Engineer: How does a nanobody grip a helical surface where greasy side chains lie among glutamates and arginines? The target is a Spirochaetota protein containing a T3SS EscN ATPase C-terminal domain.

Target sequence: MTGPVTQKAMGILRRLVATYEESEDMINIGAYVKGSNPAIDEAISKRQAIEEFLIQAVEEQSTTVETLRRLGEIAGLSIPSAEIGAYDHGSMAVVLGAGLTSP

Starting nanobody: QVQLQESGGGLVQPGGSLRLSCAASGTISRRLLMGWYRQAPGKERELVASIFSSGHTQYAESVEGRFTISRDNVKNTLYLQMNSLKPEDTAMYYCRDVIKDSWGQGTQVTVSS

In silico complex, binder last:
Amino acid sequence: MTGPVTQKAMGILRRLVATYEESEDMINIGAYVKGSNPAIDEAISKRQAIEEFLIQAVEEQSTTVETLRRLGEIAGLSIPSAEIGAYDHGSMAVVLGAGLTSP
Amino acid sequence: QVQLQESGGGLVQPGGSLRLSCAASGTISRRLLMGWYRQAPGKERELVASIFSSGHTQYAESVEGRFTISRDNVKNTLYLQMNSLKPEDTAMYYCRDVIKDSWGQGTQVTVSS
Repeated sequence: MTGPVTQKAMGILRRLVATYEESEDMINIGAYVKGSNPAIDEAISKRQAIEEFLIQAVEEQSTTVETLRRLGEIAGLSIPSAEIGAYDHGSMAVVLGAGLTSP
Repeated sequence: QVQLQESGGGLVQPGGSLRLSCAASGTISRRLLMGWYRQAPGKERELVASIFSSGHTQYAESVEGRFTISRDNVKNTLYLQMNSLKPEDTAMYYCRDVIKDSWGQGTQVTVSS
């Protein structure tokens, strides 16, 4: 099962994705002023890294260790090595987390 | 949930074609990662194809070369074109927003003579 720091990191990733999606129309037409909203700025700056991370996780091109390292970098968290040993699943399973569902 | 709704399933003969559609209650082209999944009776749900907002696509080995995932930004619809259908493709097919973990209700595809 996914450890608590890993779950927090996935929550941050999901929030970054949601923030970008909610703001995408304004961003695409050039109406968003950089610097006016720290959350939107962060979502923009991390969008490409999130996509590259997910592509590698889906294609299983990265080890579980590297996958969690990249996730931690995106989220700004240090994922403990004890959590890494608990996730001997494919990289996509780490991103999706067994305990994260929508009603 | 009314966020995602699949359609286009049905009964088709082996070798035939179907196109599945997934209508979304938001801008589908801006969702970072969308996918089609399927579940045959007695089996676990499996990924069939996925598409990123950038246009990058991925396919399960069992369907590569036969299925094509795409989206239409004008119609706000995700598609799965299924060609050269086989009895093994018989399953309930689901549309999913992978990051939000949102699923449609599914559409049945049955490949039978």

Analyst: It has to cover the hydrocarbon without burying charges unpartnered. All structures and binding effects here are computed, not measured. Numbering runs sequentially along each chain, with no antibody scheme.

Engineer: The first step is L32I+S50W. In CDR1, L32 touches target V17, R47, E51 and L54, with a backbone hydrogen bond to E21. In CDR2, S50 has no steady contact. Is this variant a weaker or stronger partner?

Analyst: Stronger, the prediction says, and it becomes the baseline. I32 keeps those contacts, while W50 reaches target V58, M92 and L96. Covering that hydrophobic patch may help, though the substitutions are not tested separately.

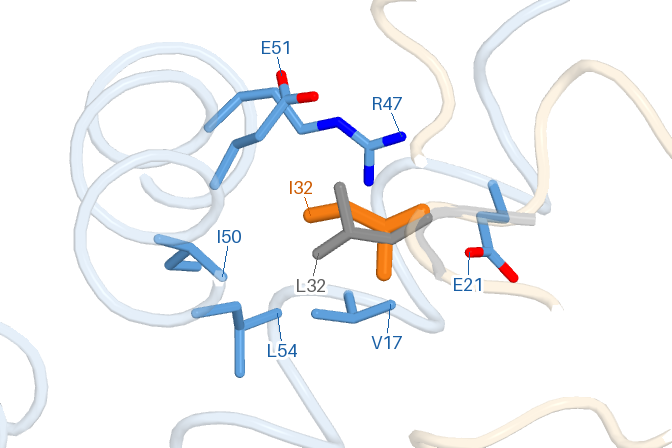
L32I near target V17, E21 and L54, with the old side chain gray, the new one orange and target residues blue. In every panel, a dashed line is a polar contact in that particular model; the text follows the consensus of the predictions, so the two can differ.

Engineer: Next is I32R+F52K. I32 holds those same contacts, and CDR2's F52 lies against target E51, L54, I55 and V58. Is this a better binder than the baseline?

Analyst: No, it is predicted to be far poorer, with no reliable docking. Burying two charges against largely hydrophobic surface is probably costly.

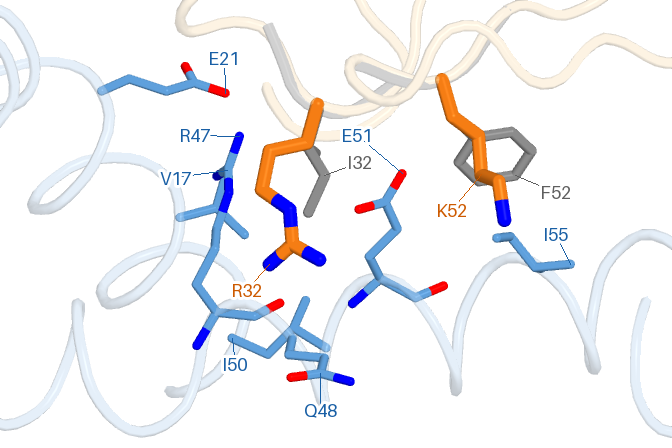
I32R+F52K laid onto the earlier pose, near target V17, E51 and I55.

Engineer: F52W+I99L changes that ring and CDR3's I99, which touches target R14, V17 and L54. Stronger or weaker?

Analyst: Much weaker in the model, which finds no convincing placement. Both residues stay hydrophobic, so shape may be the trouble, at either position.

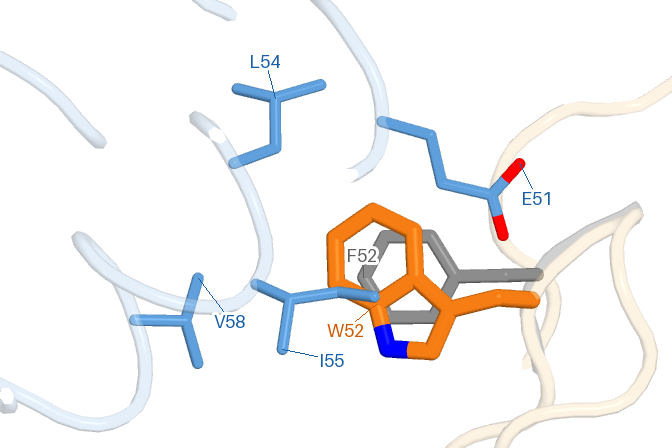
F52W beside target E51, L54, I55 and V58.

Engineer: R30A removes a CDR1 arginine that forms salt bridges with target E24 and D25. Would it outcompete the baseline?

Analyst: Yes, it is predicted to, and it carries forward. A30 nestles against target E21 and E24 and keeps a backbone hydrogen bond to R47. Salt bridges may barely repay the cost of desolvating and immobilizing a long side chain.

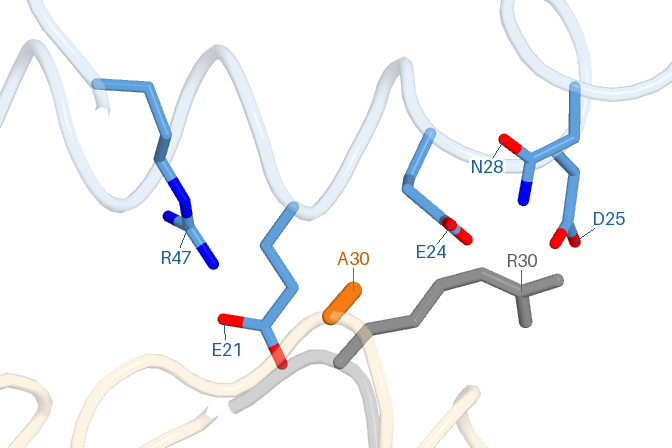
R30A near target E21, E24, D25 and R47.

Engineer: T57H alters a CDR2 residue with no steady target contact. Does it bring about stronger binding?

Analyst: Yes, predicted binding strengthens, so it joins the baseline. H57 makes no steady contact either, but W50 now touches and hydrogen-bonds to target E59, while F52 leaves target V58. The effect seems indirect, perhaps through loop shape.

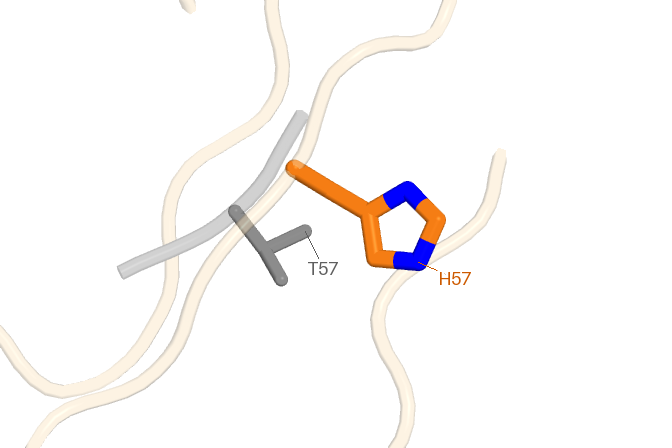
T57H, with no target residue close enough to draw.

Engineer: D97Y replaces a CDR3 aspartate sitting near the like charge of target E21. Weaker or stronger partner?

Analyst: Far weaker, by prediction. Y97 touches and hydrogen-bonds to E21, yet W50 loses its bond to target E59. Removing an apparent repulsion is not enough; the aspartate may support the loop.

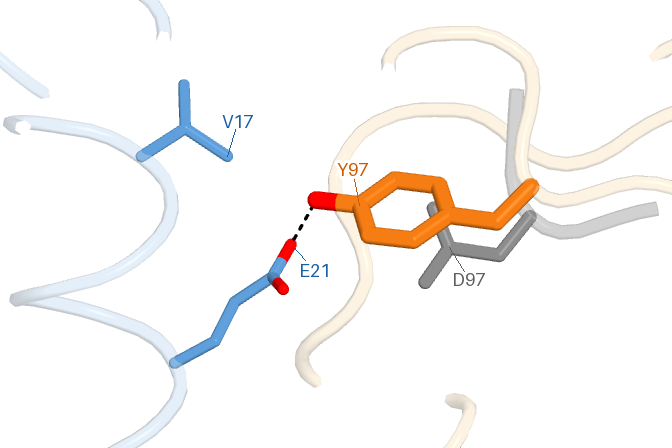
D97Y near target V17 and E21.

Engineer: In I32P+S54N, I32 touches target V17, R47, I50, E51 and L54, and CDR2's S54 hydrogen-bonds to E51. Is this the better binder?

Analyst: No, it is modelled as far poorer, without a trustworthy pose. Proline restricts the backbone and asparagine adds bulk, so either could be responsible.

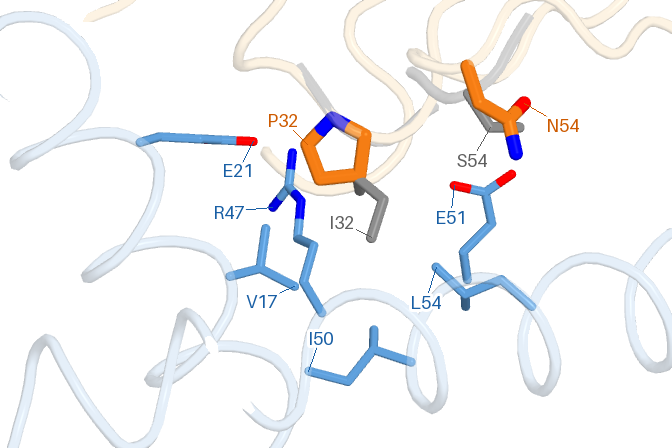
I32P+S54N laid onto the earlier pose, near target V17, E21, E51 and L54.

Engineer: S53L enlarges a CDR2 serine that only grazes target R47 and E51. Stronger or weaker?

Analyst: Much weaker, as computed. Leucine still only grazes them, and binder W50 and Q58 lose hold of target E59. Extra bulk may disturb the loop.

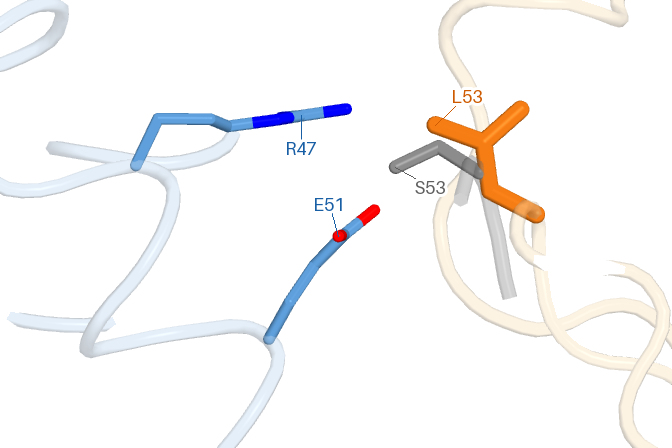
S53L beside target R47 and E51.

Engineer: F52I replaces the ring resting on target E51, L54 and I55. Would it outcompete the baseline?

Analyst: No, it is expected to lose. The binder shifts: I52 meets target L54, I55 and V58, but the hydrogen bonds from W50 to target E59 and S54 to target E51 disappear. A branched chain apparently seats the loop differently from a flat ring.

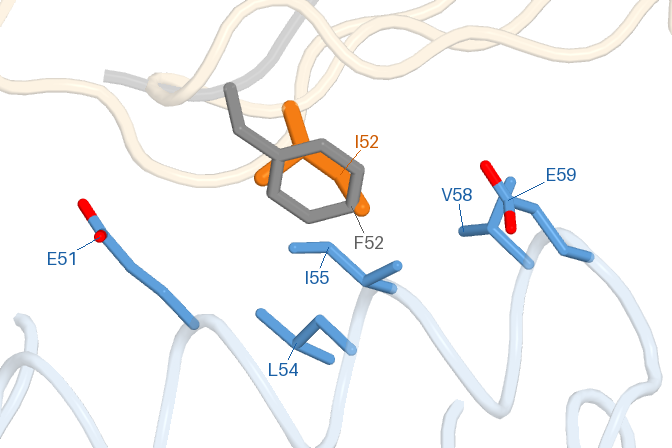
F52I among target E51, L54, I55 and V58.

Engineer: R31E reverses the charge of a CDR1 residue leaning on target E21. Does binding strengthen?

Analyst: No, predicted binding weakens sharply. E31 hardly reaches E21, I32 loses target I50, and W50 loses its bond to target E59. Repulsion from the target's acidic E21 and E24 is a likely cause.

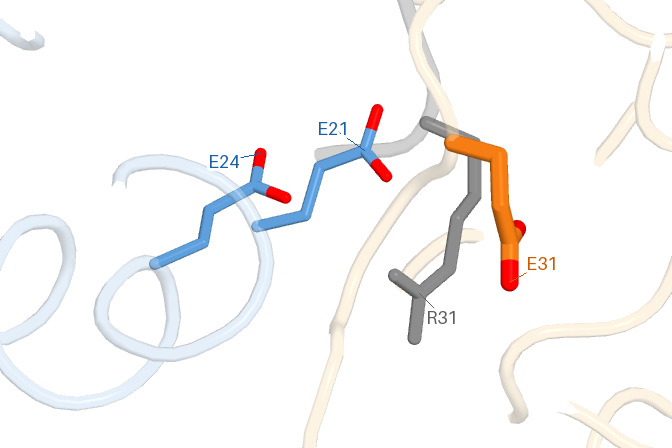
R31E near target E21 and E24.

Engineer: R96P changes a CDR3 arginine that brushes target A98, G99 and L100. Weaker or stronger partner?

Analyst: Far weaker, the model suggests. P96 has no steady contact. So small a contact loss explains little; proline may distort the base of CDR3.

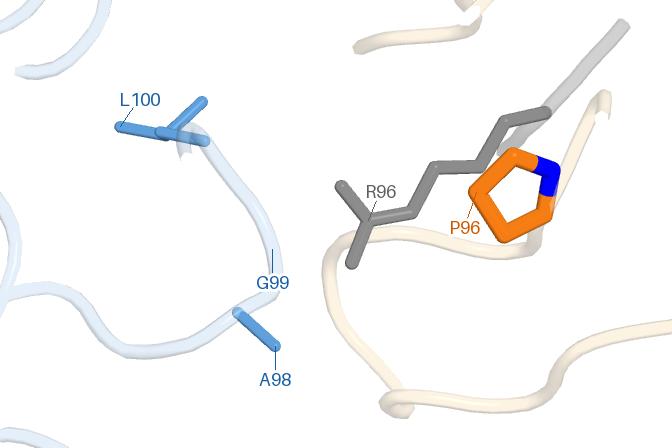
R96P near target A98, G99 and L100.

Engineer: F52M puts a flexible chain where the ring meets target E51, L54 and I55. Is it a better binder?

Analyst: No, far poorer in the prediction. Methionine touches the same three residues, but W50's bond to target E59 goes. Ring rigidity may matter beyond simply making contact.

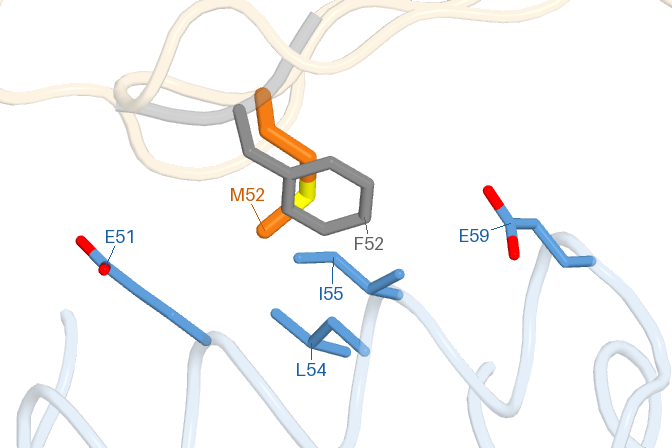
F52M beside target E51, L54 and I55.

Engineer: Now S54N alone, replacing the serine that hydrogen-bonds to target E51. Stronger or weaker?

Analyst: Predicted to be much weaker. N54 touches E51 and bonds to it through the backbone, but the binder shifts, separating W50 from target E59 and F52 from E51. The spot seems sized for serine, and this substitution could by itself account for the earlier I32P+S54N result.

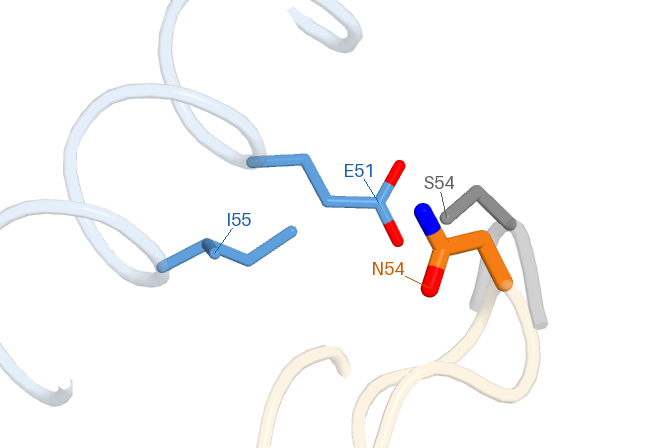
S54N beside target E51 and I55.

Engineer: Q58V changes a CDR2 glutamine lying against target E59. Would it outcompete the baseline?

Analyst: No, the model has it losing. Valine still touches E59, but W50 no longer does. That carboxylate probably prefers a polar neighbour.

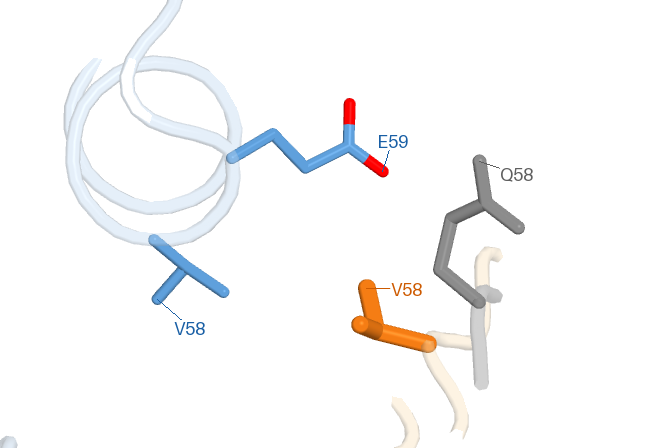
Q58V near target V58 and E59.

Engineer: F52Y+Q58N adds a hydroxyl to the ring on target E51, L54 and I55, and shortens the amide touching E59. Does it bring about stronger binding?

Analyst: Yes, stronger binding is predicted, and both substitutions enter the baseline. Y52 keeps the ring's contacts, and Y52 and N58 each hydrogen-bond to target E59. Framework L47 also gains target L96. Extra donors around the carboxylate plausibly help, but neither substitution can take sole credit.

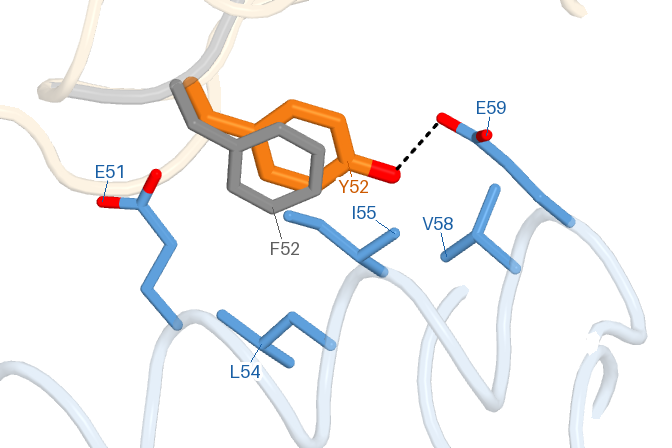
F52Y among target E51, L54, I55 and E59.

Engineer: Y52R replaces that tyrosine, which covers target E51, L54 and I55 and bonds to E59. Weaker or stronger partner?

Analyst: Far weaker in the model, with no dependable pose. Despite the nearby glutamates, a flexible cation probably cannot replace a ring over hydrophobic surface.

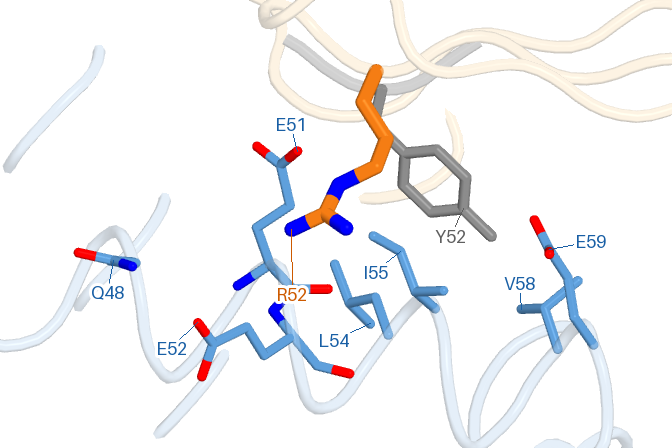
Y52R laid onto the earlier pose, near target E51, L54, I55 and E59.

Engineer: Y52V puts a small hydrophobe into that same set of contacts. Is it the better binder?

Analyst: No, it is predicted to be poorer. Valine retains target E51 and I55 but loses L54 and the bond to E59, and W50's bond to E59 goes too. It seems too short to span the patch.

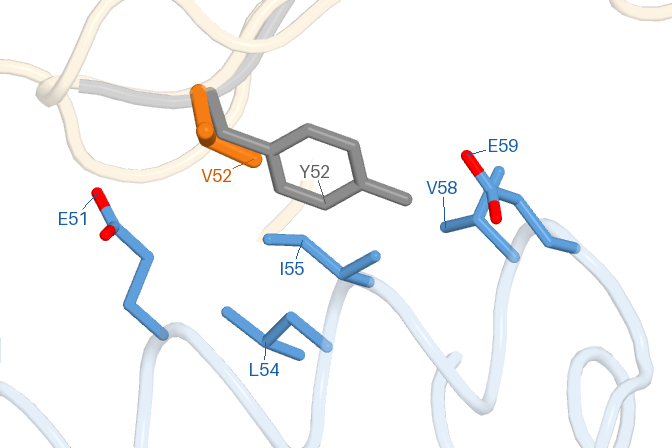
Y52V near target E51, L54, I55 and E59.

Engineer: In R31E+S54Y, R31 now just skims target E21 and R47, while S54 bonds to target E51 through side chain and backbone. Stronger or weaker?

Analyst: Much weaker, as modelled, with no credible docking. R31E is already unfavorable alone, so tyrosine's share is unknown, although crowding is plausible.

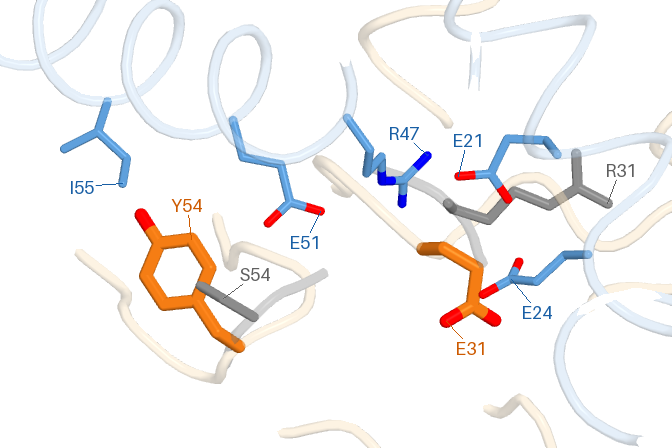
R31E+S54Y near target E21, E24, R47 and E51.

Engineer: S53K replaces a serine that now hydrogen-bonds to target E51. Would it outcompete the baseline?

Analyst: No, it is expected to lose badly. K53 forms a salt bridge with E51 but sits near the positive target R47, and binder A30, I32 and W50 each lose an interaction. As with leucine, a larger side chain seems to unsettle the fit.

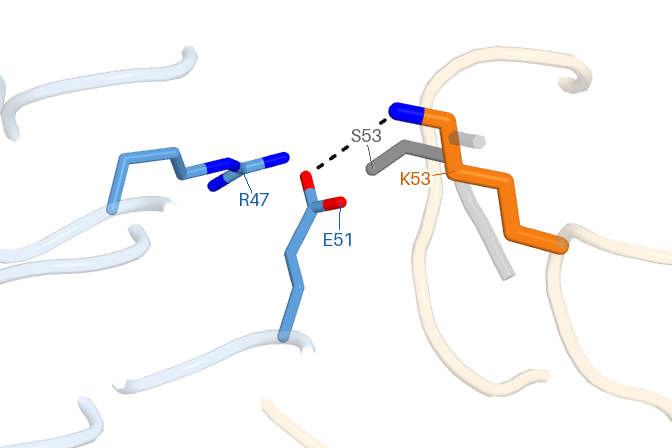
S53K near target R47 and E51.

Engineer: Which design comes out best overall?

Analyst: The one carrying R30A+L32I+S50W+F52Y+T57H+Q58N, with a confidently modelled interface and far better predicted binding than the start.

Final sequence: QVQLQESGGGLVQPGGSLRLSCAASGTISARILMGWYRQAPGKERELVAWIYSSGHHNYAESVEGRFTISRDNVKNTLYLQMNSLKPEDTAMYYCRDVIKDSWGQGTQVTVSS

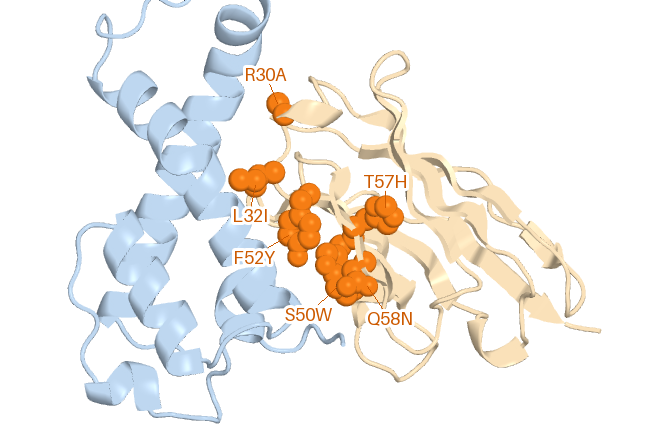
The final complex, with the target pale blue, the binder pale orange and the changed side chains as orange spheres.

Engineer: So what does this target want from a binder?

Analyst: The predictions favor hydrophobic cover edged with hydrogen-bond donors. Binder I32 and I99 cover target V17 and L54, W50 covers target V58, and position 52 does best with tyrosine or phenylalanine over target L54 and I55. Binder W50, Y52, H56 and N58 surround target E59, while the small S53 and S54 bond to target E51. Framework Y37, R45 and W103 meet target L100, and K100 in CDR3 pairs with target E21.

They also favor alanine over arginine at binder position 30, histidine at 57, and keeping R31, R96 and D97. They argue against nonaromatic residues at 52, bulk at 53 or 54, valine at 58, an acid at 31 and proline at 96. A new salt bridge or hydrogen bond appears to be worth little if it disturbs the surrounding fit.